# Editing a minibinder against Protein yippee-like

Our target was Protein yippee-like, from Mesangiospermae.

Target sequence: MGRLFVITLDGSVYSCKHCQTHLALLDDIISKSFHCRHGKAYLFDRVVNITVGEKEERLMMTGMHTVVDIFCVGCGSIVGWKYEAAHEKTQKYKEGKFILERFKVLGPDGSNYLLHHTSIRFLKCWLLEALP

Starting binder sequence: DEELERDIRRFLRRLRSFKRRAIRLFHKYSRGSGEMSGRQWEAFMKEMKELGQIKQMEQLMKEEEKLNARLRESRRRRRRRQQ

Predicted structure:
């Protein structure tokens, strides 16, 4: 059992909904236009205080990807995934980057995300994600 | 495993076809600019719906979910056999 190292971020922080462990900075958002089945997801350049799951291939509406799930070190809750590889050429900009699912984290002002999903909203976000 | 791989290949072909059609319509209504106004967006969505593309997208999303469930189960079976 390894030692738990928790980094404290300075700035506008996204944190784990369950234990408030710091996960990412607002300034590290690459895109807010990602949309998973459970609502919005944000793409980050850097996420901290996580452990990773096993690599797995996962189908997405933008093609096949190789990902690892990411888990909060404070409580073990799954908070999103990391892109290890994108099989489609136009999607390779995601490699090495992280998704946080918005409804699993608290925003910088402590705000929660209310799940609101429609096929129309998904298509709009999907187009922005799919276009290079 | 071979059946799953065939189903994934078929899904990816259908997804690429959907992507091509959606991007073509996006460019039609954006006039090639890469952006759409609210009015252009409404027209784009109307045609997407009229051509059945929203329904096709929803069908692909359901199939994606089923295939991912099969992928997860396949991984679980491999791990159990290796124990």
């Amino acid at each position: 059992m390894g030692r738990l190292f928790v980094i404290t971020l300075d700035g506008s922080v996204y944190s784990c909904k369950h234990c408030q462990t710091h996960l990412a900075l607002l300034d590290d958002i690459i895109s807010k236009s990602f949309h998973c089945r459970h609502g919005k997801a944000y793409l980050f350049d850097r996420v901290v205080n996580i452990t990773v799951g096993e690599k797995e291939e996962r189908l997405m509406m933008t093609g096949m990807h190789t990902v690892v799930d990411i888990f909060c070190v404070g409580c073990g809750s799954i908070v999103g995934w990391k892109y290890e590889a994108a099989h489609e050429k136009t999607q390779k900009y995601k490699e090495g980057k992280f998704i946080l699912e918005r409804f699993k984290v608290l925003g910088p002002d402590g705000s929660n995300y209310l799940l609101h999903h429609t096929s129309i909203r998904f298509l709009k976000c999907w187009l922005l994600e799919a276009l290079p | 495993d071979e059946e799953l791989e065939r189903d994934i290949r078929r899904f990816l072909r259908r997804l690429r076809s959907f992507k091509r059609r959606a991007i073509r319509l996006f460019h039609k209504y954006s006039r090639g600019s890469g952006e759409m106004s609210g009015r252009q967006w409404e027209a784009f969505m109307k045609e997407m719906k009229e051509l059945g593309q929203i329904k096709q997208m929803e069908q692909l999303m359901k199939e994606e979910e089923k295939l991912n469930a099969r992928l997860r189960e396949s991984r679980r079976r491999r791990r159990r056999r290796q124990q």

Every structure and outcome here was predicted by a model: plausible, but never verified by measurement.

## Design 1: Ile8→Met/Leu15→Tyr/Lys19→Ile/Met57→Tyr

In the starting binder, Ile8 and Leu15 rested on the target's Leu59–Met64 stretch. Lys19 reached target Thr90 and Trp126, and Met57 met target Ser119, Phe122 and Leu123. Following these edits, predicted affinity decreased sharply from the start, which remained the running best. No reliable pose emerged; perhaps the tyrosines fitted poorly against largely nonpolar surfaces.

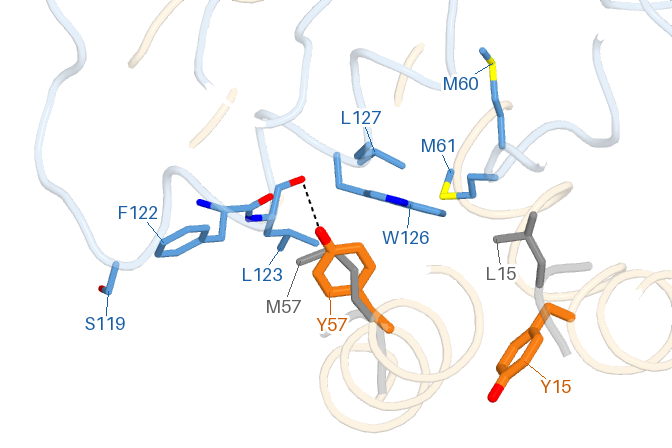
Met57→Tyr/Leu15→Tyr near target Met61, Phe122 and Trp126, with old side chains gray, new ones orange and target residues blue. Each close-up shows one of several predicted models, with close polar atoms joined by dashes; the text goes by what most predictions agree on, which may be fewer bonds.

## Design 2: Ile23→Lys/Glu64→Asp/Glu65→Ser

Binder Ile23 touched target Leu131. Glu64 hydrogen-bonded to the target's Met61 backbone and paired with its Arg37, which binder Glu65 grazed. The predicted binding call was a large loss. The binder's placement became uncertain, possibly because aspartate, one carbon shorter, could not reach both partners.

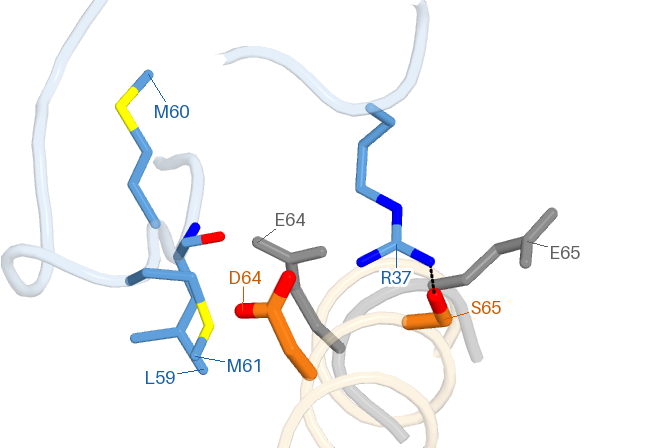
Glu64→Asp/Glu65→Ser beside target Arg37 and Met61.

## Design 3: Phe11→His/Phe26→Met/Met57→Glu/Leu60→Ile

Binder Phe11, Phe26 and Leu60 covered target Leu59, Leu131 and Met61 respectively, while Met57 leaned on the target's Ser119–Leu128 helix. Modelled binding after these edits: greatly reduced. There was no dependable pose, but putting a charge beside target Phe122 and Leu123 was probably costly.

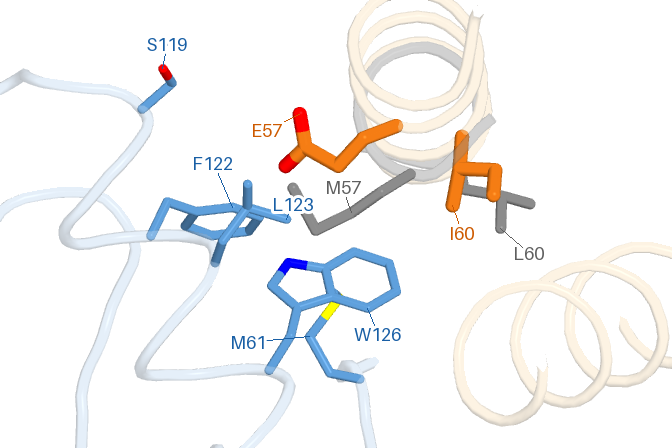
Met57→Glu/Leu60→Ile with target Met61, Phe122 and Leu123.

## Design 4: Arg16→Val/Lys62→Glu/Arg75→Tyr

Consider the charges. Binder Arg16 and Arg75 formed salt bridges with target Glu88 and Glu56; Lys62 had no regular partner. Relative to the running best, predicted affinity was lowered steeply. No clear arrangement remained, plausibly because both target glutamates lost their countercharges.

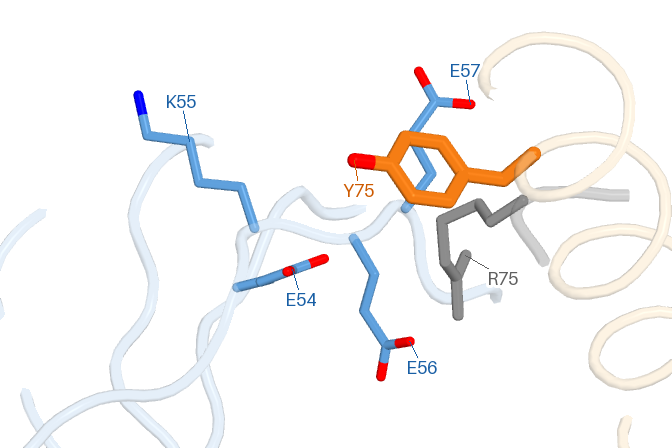
Arg75→Tyr alongside target Glu54 through Glu57.

## Design 5: Lys19→Phe/Lys49→Phe/Glu64→His/Arg79→His

Binder Lys19 contacted target Thr90 and Trp126, and Lys49 brushed target Ile120. Glu64 and Arg79 paired with target Arg37 and Glu54. For predicted binding, the edits were highly detrimental. The pose was unresolved; histidine, usually uncharged, probably sustained neither salt bridge.

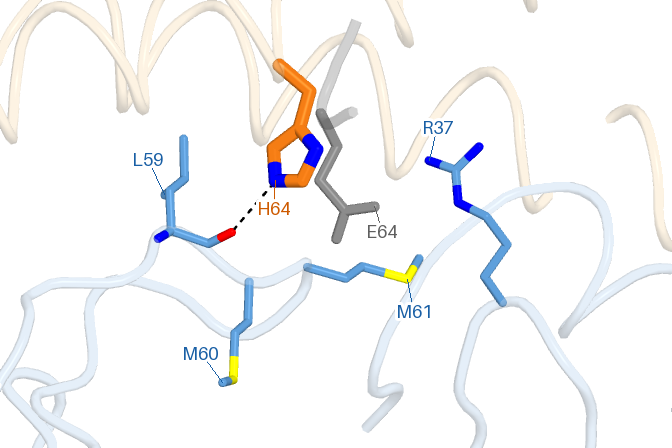
Glu64→His near target Arg37, Leu59 and Met61.

## Design 6: Ala22→Gly/Phe44→Ala/Glu58→Arg/Arg79→Gln

Here we looked at binder Ala22 against target Trp126, Phe44 against target Leu123 and Leu127, and Glu58 and Arg79, polar partners of target Ser119 and Glu54. Predicted call: much weaker binding. No trustworthy complex formed. Glycine may have loosened the binder's first helix, while alanine removed hydrophobic bulk from its second.

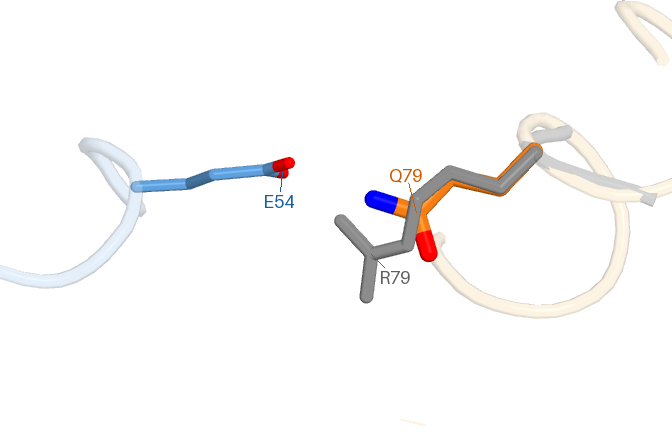
Arg79→Gln with target Glu54, overlaid on the earlier design's pose.

## Design 7: Ile8→Leu/Lys49→Pro/Leu71→Glu

Binder Ile8 sat on target Leu59 and Met64. Lys49 skimmed target Ile120, and Leu71 skimmed target Glu57 and Leu59. With the running best as reference, computed affinity decreased greatly. The binder could not be placed reliably; proline, lacking a backbone hydrogen-bond donor, may have disrupted its second helix.

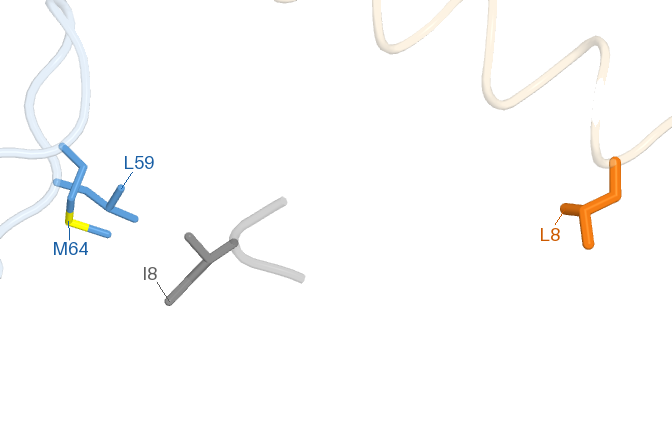
Ile8→Leu with target Leu59 and Met64, overlaid on the earlier design's pose.

## Design 8: Phe11→Tyr/Ala22→Pro/Leu60→Gln

The old binder residues touched target Leu59, Trp126 and Met61, in that order. The modelled binding call was a heavy loss. Tyr11 kept target Leu59, but Pro22 only grazed target Leu127, and Gln60 disengaged. Other links to target Glu88, Thr90 and Leu127 vanished, suggesting that proline had distorted the binder's first helix.

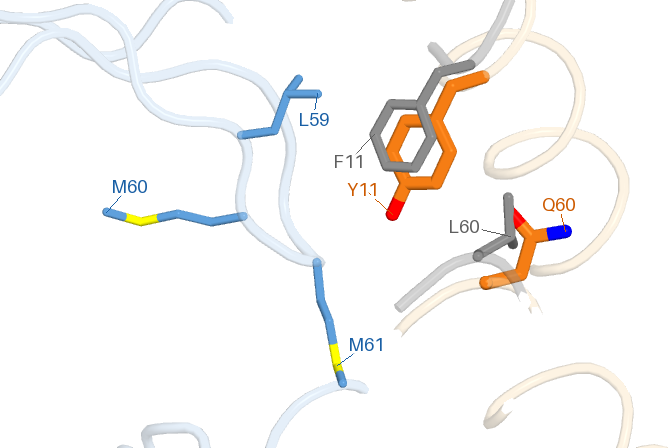
Phe11→Tyr/Leu60→Gln beside target Leu59, Met60 and Met61.

## Design 9: Leu15→Phe/Lys49→Met/Leu60→Tyr/Glu65→Gln

Binder Leu15 and Leu60 both pressed on target Met61; Lys49 and Glu65 brushed target Ile120 and Arg37. Predicted binding afterwards: reduced. Phe15 added target Trp126 and Gln65 settled against target Arg37, but Tyr60 scarcely reached target Met61. Elsewhere, contacts formed with target Leu128 and Met64 and broke with Thr90, Leu127 and Leu131. The larger rings may have shifted the fit.

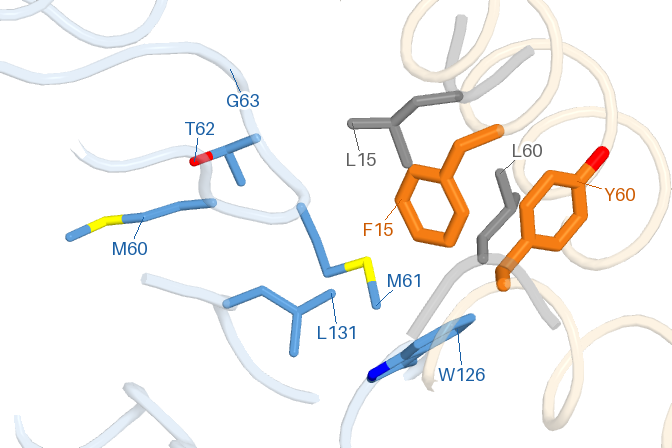
Leu15→Phe/Leu60→Tyr with target Met61 and Trp126.

## Design 10: Met57→Arg/Glu58→Asp/Arg79→Tyr

Consider binder Met57, against target Phe122 and Leu123, along with Glu58 and Arg79, linked to target Ser119 and Glu54. Expected affinity was lowered far below the running best. The pose was uncertain, but position 57 had now fared badly with either charge, suggesting a nonpolar preference.

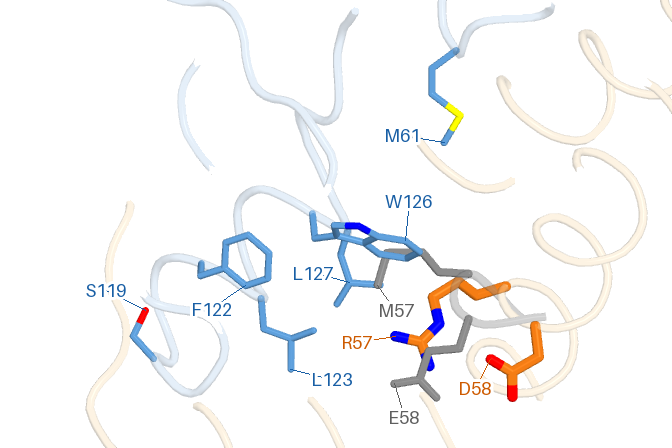
Met57→Arg/Glu58→Asp near target Ser119, Phe122 and Leu123.

## Design 11: Arg16→Gln/Phe44→Ala/Leu67→Ser

Binder Arg16 paired with target Glu88, Phe44 covered target Leu123 and Leu127, and Leu67 met target Leu59. For modelled binding, these edits were severely detrimental. No convincing pose survived, perhaps because a charge and hydrophobic bulk were removed together.

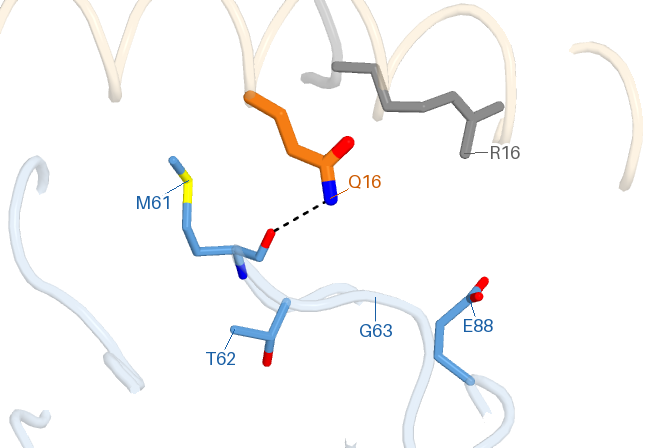
Arg16→Gln with target Glu88 and Met61 through Gly63.

## Design 12: Ile8→Leu/Ala22→Leu/Arg79→Lys

We next looked at binder Ile8 on target Leu59 and Met64, Ala22 on target Trp126, and Arg79 opposite target Glu54. Predicted call: greatly reduced binding. Without a reliable pose, the cause stayed unclear, though Leu22 may have crowded the target's tryptophan.

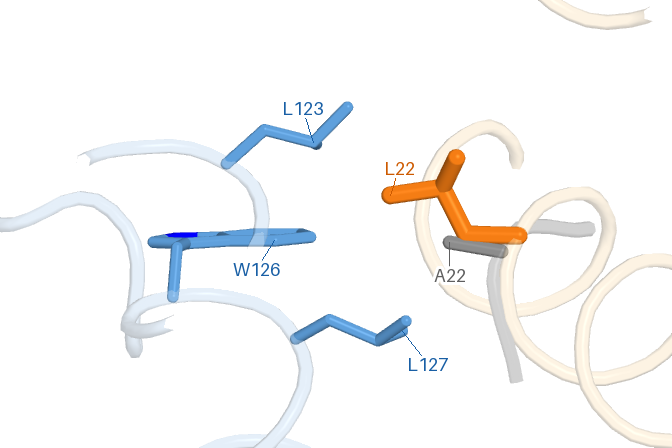
Ala22→Leu beside target Leu123, Trp126 and Leu127.

## Design 13: Phe11→Trp/Met57→Phe/Leu60→Val/Leu71→Met

Binder Phe11 and Leu60 touched target Leu59 and Met61, Met57 met the target helix, and Leu71 grazed target Glu57 and Leu59. Predicted affinity increased, and this design became the running best.

Trp11 spanned target Leu59 and Met61, while Phe57 joined target Met61 to Phe122, Leu123 and Trp126. Val60 kept target Met61, and Met71 lay against target Glu57, Leu59 and Met64. Binder Leu15 gained target Trp126, although binder Ile8 and Leu12 shed contacts. Fuller hydrophobic packing probably helped, but no single edit could take the credit.

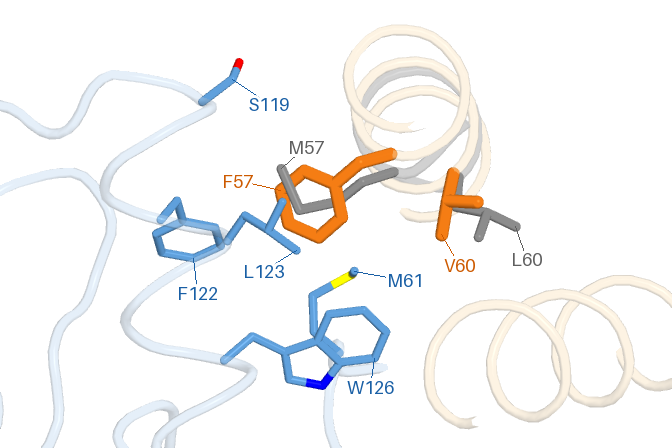
Met57→Phe/Leu60→Val with target Met61, Phe122, Leu123 and Trp126.

## Design 14: Arg24→Ala/Phe44→Leu/Lys62→Ala

Binder Phe44 now rested on target Leu127; Arg24 and Lys62 had no lasting target partners. The predicted binding call was a gain, so these edits joined the running best.

Leu44 only brushed target Leu127, and neither alanine engaged. However, binder Phe26 gained target Leu127, Met48 gained target Leu123, and Arg75 hydrogen-bonded to the target's Glu57 backbone. The benefit seemed indirect, perhaps through repacking or alanine's preference for helices.

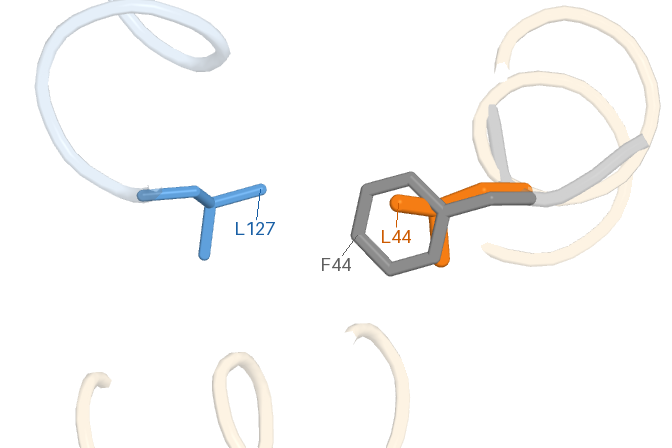
Phe44→Leu next to target Leu127.

## Design 15: Phe18→Leu/Glu58→Asn/Arg72→Lys/Arg75→Ala

Binder Phe18 touched target Trp126, Glu58 bonded to target Ser119, and Arg75 held target Glu56 and Glu57; Arg72 was unengaged. Computed binding after the edits: reduced. Leu18 kept its contact, but Asn58 lost the hydrogen bond, Ala75 let go, and Lys72 approached the like-charged target Arg58. Binder Met45 also lost some packing. Poorer polar pairing likely contributed.

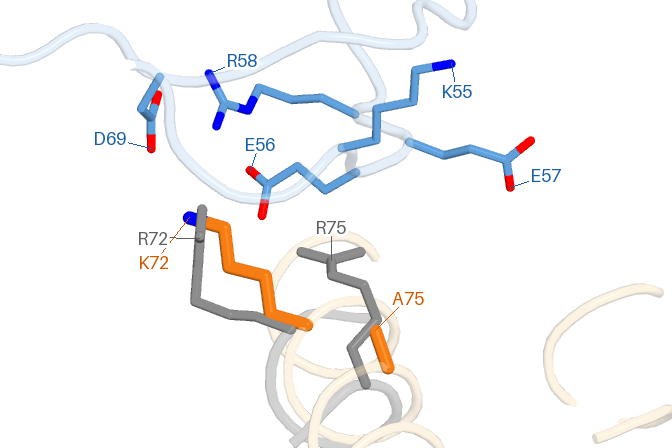
Arg75→Ala/Arg72→Lys near target Glu56, Glu57 and Arg58.

## Design 16: Ile8→Val/Trp11→Arg/Arg79→Ala

Consider binder Ile8 and Trp11, both on target Leu59, and Arg79, paired with target Glu54. Relative to the running best, predicted affinity was lowered drastically. No credible pose appeared. The edits probably put a charge on a hydrophobic patch while removing a salt bridge.

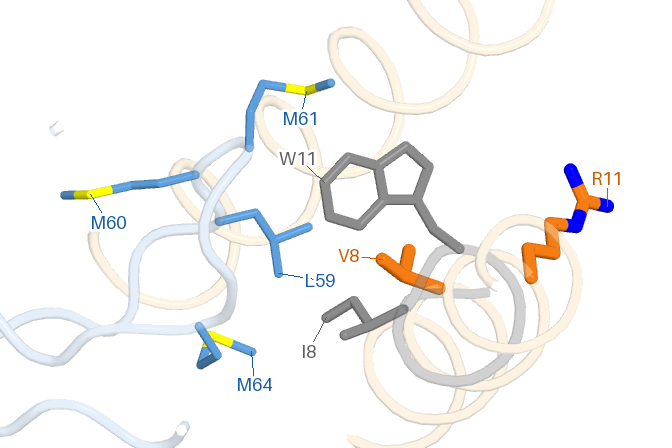
Trp11→Arg/Ile8→Val with target Leu59, Met61 and Met64, overlaid on the earlier design's pose.

## Design 17: Leu12→Phe/Lys19→Arg/Glu65→Met

Binder Leu12 touched target Leu59, Lys19 now met target Trp126 and Glu129, and Glu65 was free. For predicted binding, the edits were detrimental. Phe12 added target Gly63 and Met64, Arg19 added target Ala130, and Met65 reached target Arg37. Yet the salt bridges to target Glu129 and Glu88 disappeared, which may have outweighed the extra packing.

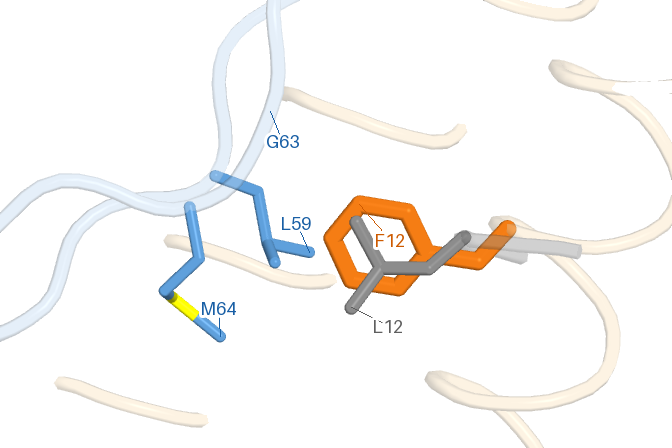
Leu12→Phe beside target Leu59, Gly63 and Met64.

## Design 18: Ser33→Arg/Met45→Leu/Met61→Glu/Arg81→Glu

We looked at binder Met45, on target Ile120, Leu123 and Lys124, and the binder's own Met61, on target Met61, Ser119 and Phe122. Binder Ser33 and Arg81 were unengaged. Predicted call: essentially unchanged binding, so the running best stayed.

Glu61 paired with target Arg37 and hydrogen-bonded to target His117 and Ser119. Meanwhile, binder Leu45 made only glancing contact and Glu58 lost target Ser119. Gains and losses may have cancelled.

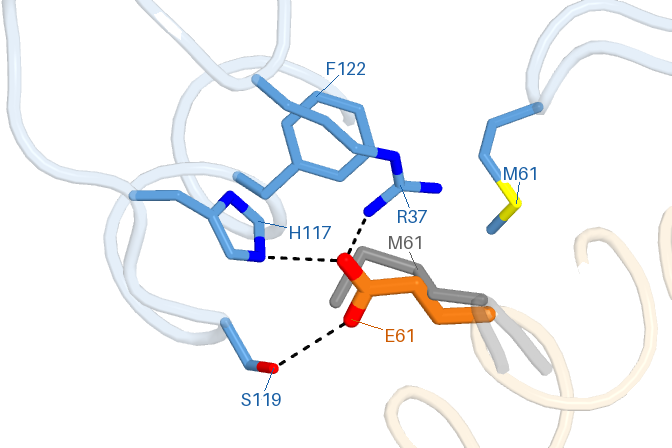
Binder Met61→Glu with target Arg37, His117, Ser119 and Phe122.

## Design 19: Met45→Leu/Gln53→Leu/Arg79→Ala

Binder Met45 lay along the target helix, Arg79 paired with target Glu54, and Gln53 had no consistent partner. Against the running best, predicted affinity decreased. Leu45 kept only target Ile120, neither Leu53 nor Ala79 engaged, and binder Ile23 lost target Leu127. Thinner packing and the missing salt bridge were plausible causes.

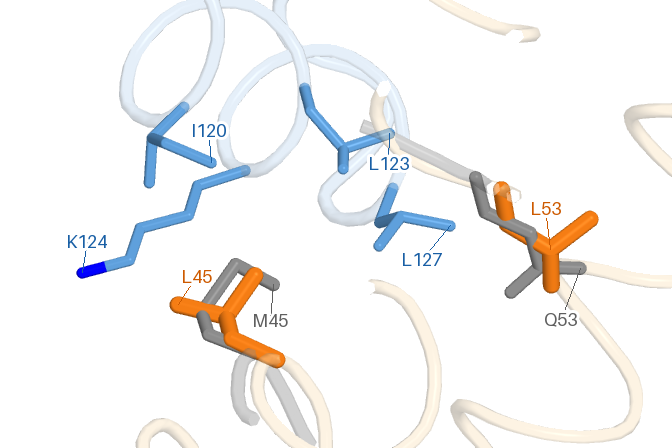
Met45→Leu/Gln53→Leu near target Ile120, Leu123 and Lys124.

## What the predictions favored

Design 14 was the overall best, with far stronger predicted binding than the start. It carried Phe11→Trp/Arg24→Ala/Phe44→Leu/Met57→Phe/Leu60→Val/Lys62→Ala/Leu71→Met.

Final binder sequence: DEELERDIRRWLRRLRSFKRRAIALFHKYSRGSGEMSGRQWEALMKEMKELGQIKQFEQVMAEEEKLNARMRESRRRRRRRQQ

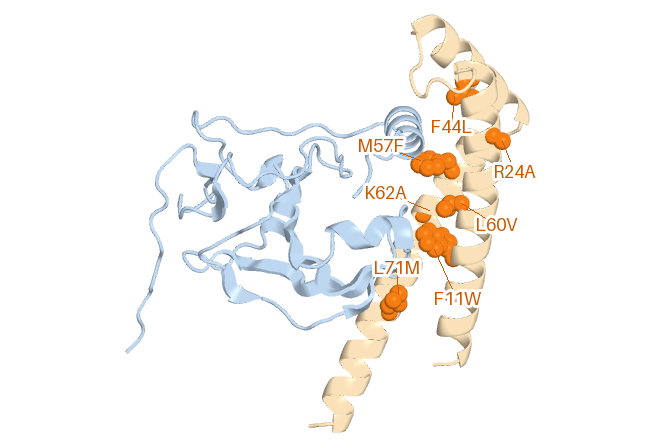
The whole final complex, with the target pale blue, the binder pale orange and side chains that differ from the start as orange spheres.

So what did this target want? Edits always came in groups, so these lessons are inferences. The predictions favored hydrophobic cover for two target surfaces. Around target Leu59 and Met61, that meant binder Trp11, compact Val60 and flexible Met71, supported by Ile8, Leu12, Leu15 and Leu67. Along the target helix, it meant binder Phe18, Ile23, Phe26, Trp41, Met45 and Met48, with the nonpolar ring of Phe57 linking both surfaces.

Around that core, they favored complementary charges: binder Arg16, Lys19, Arg75 and Arg79 opposite target Glu88, Glu129, Glu56 and Glu54, and binder Glu64 opposite target Arg37. Binder Glu64, Asn68 and Arg75 also supplied hydrogen bonds to the target's backbone.

They disfavored designs with charges at binder positions 11 or 57, prolines within helices, alanine at 44, or salt bridges traded away for extra bulk.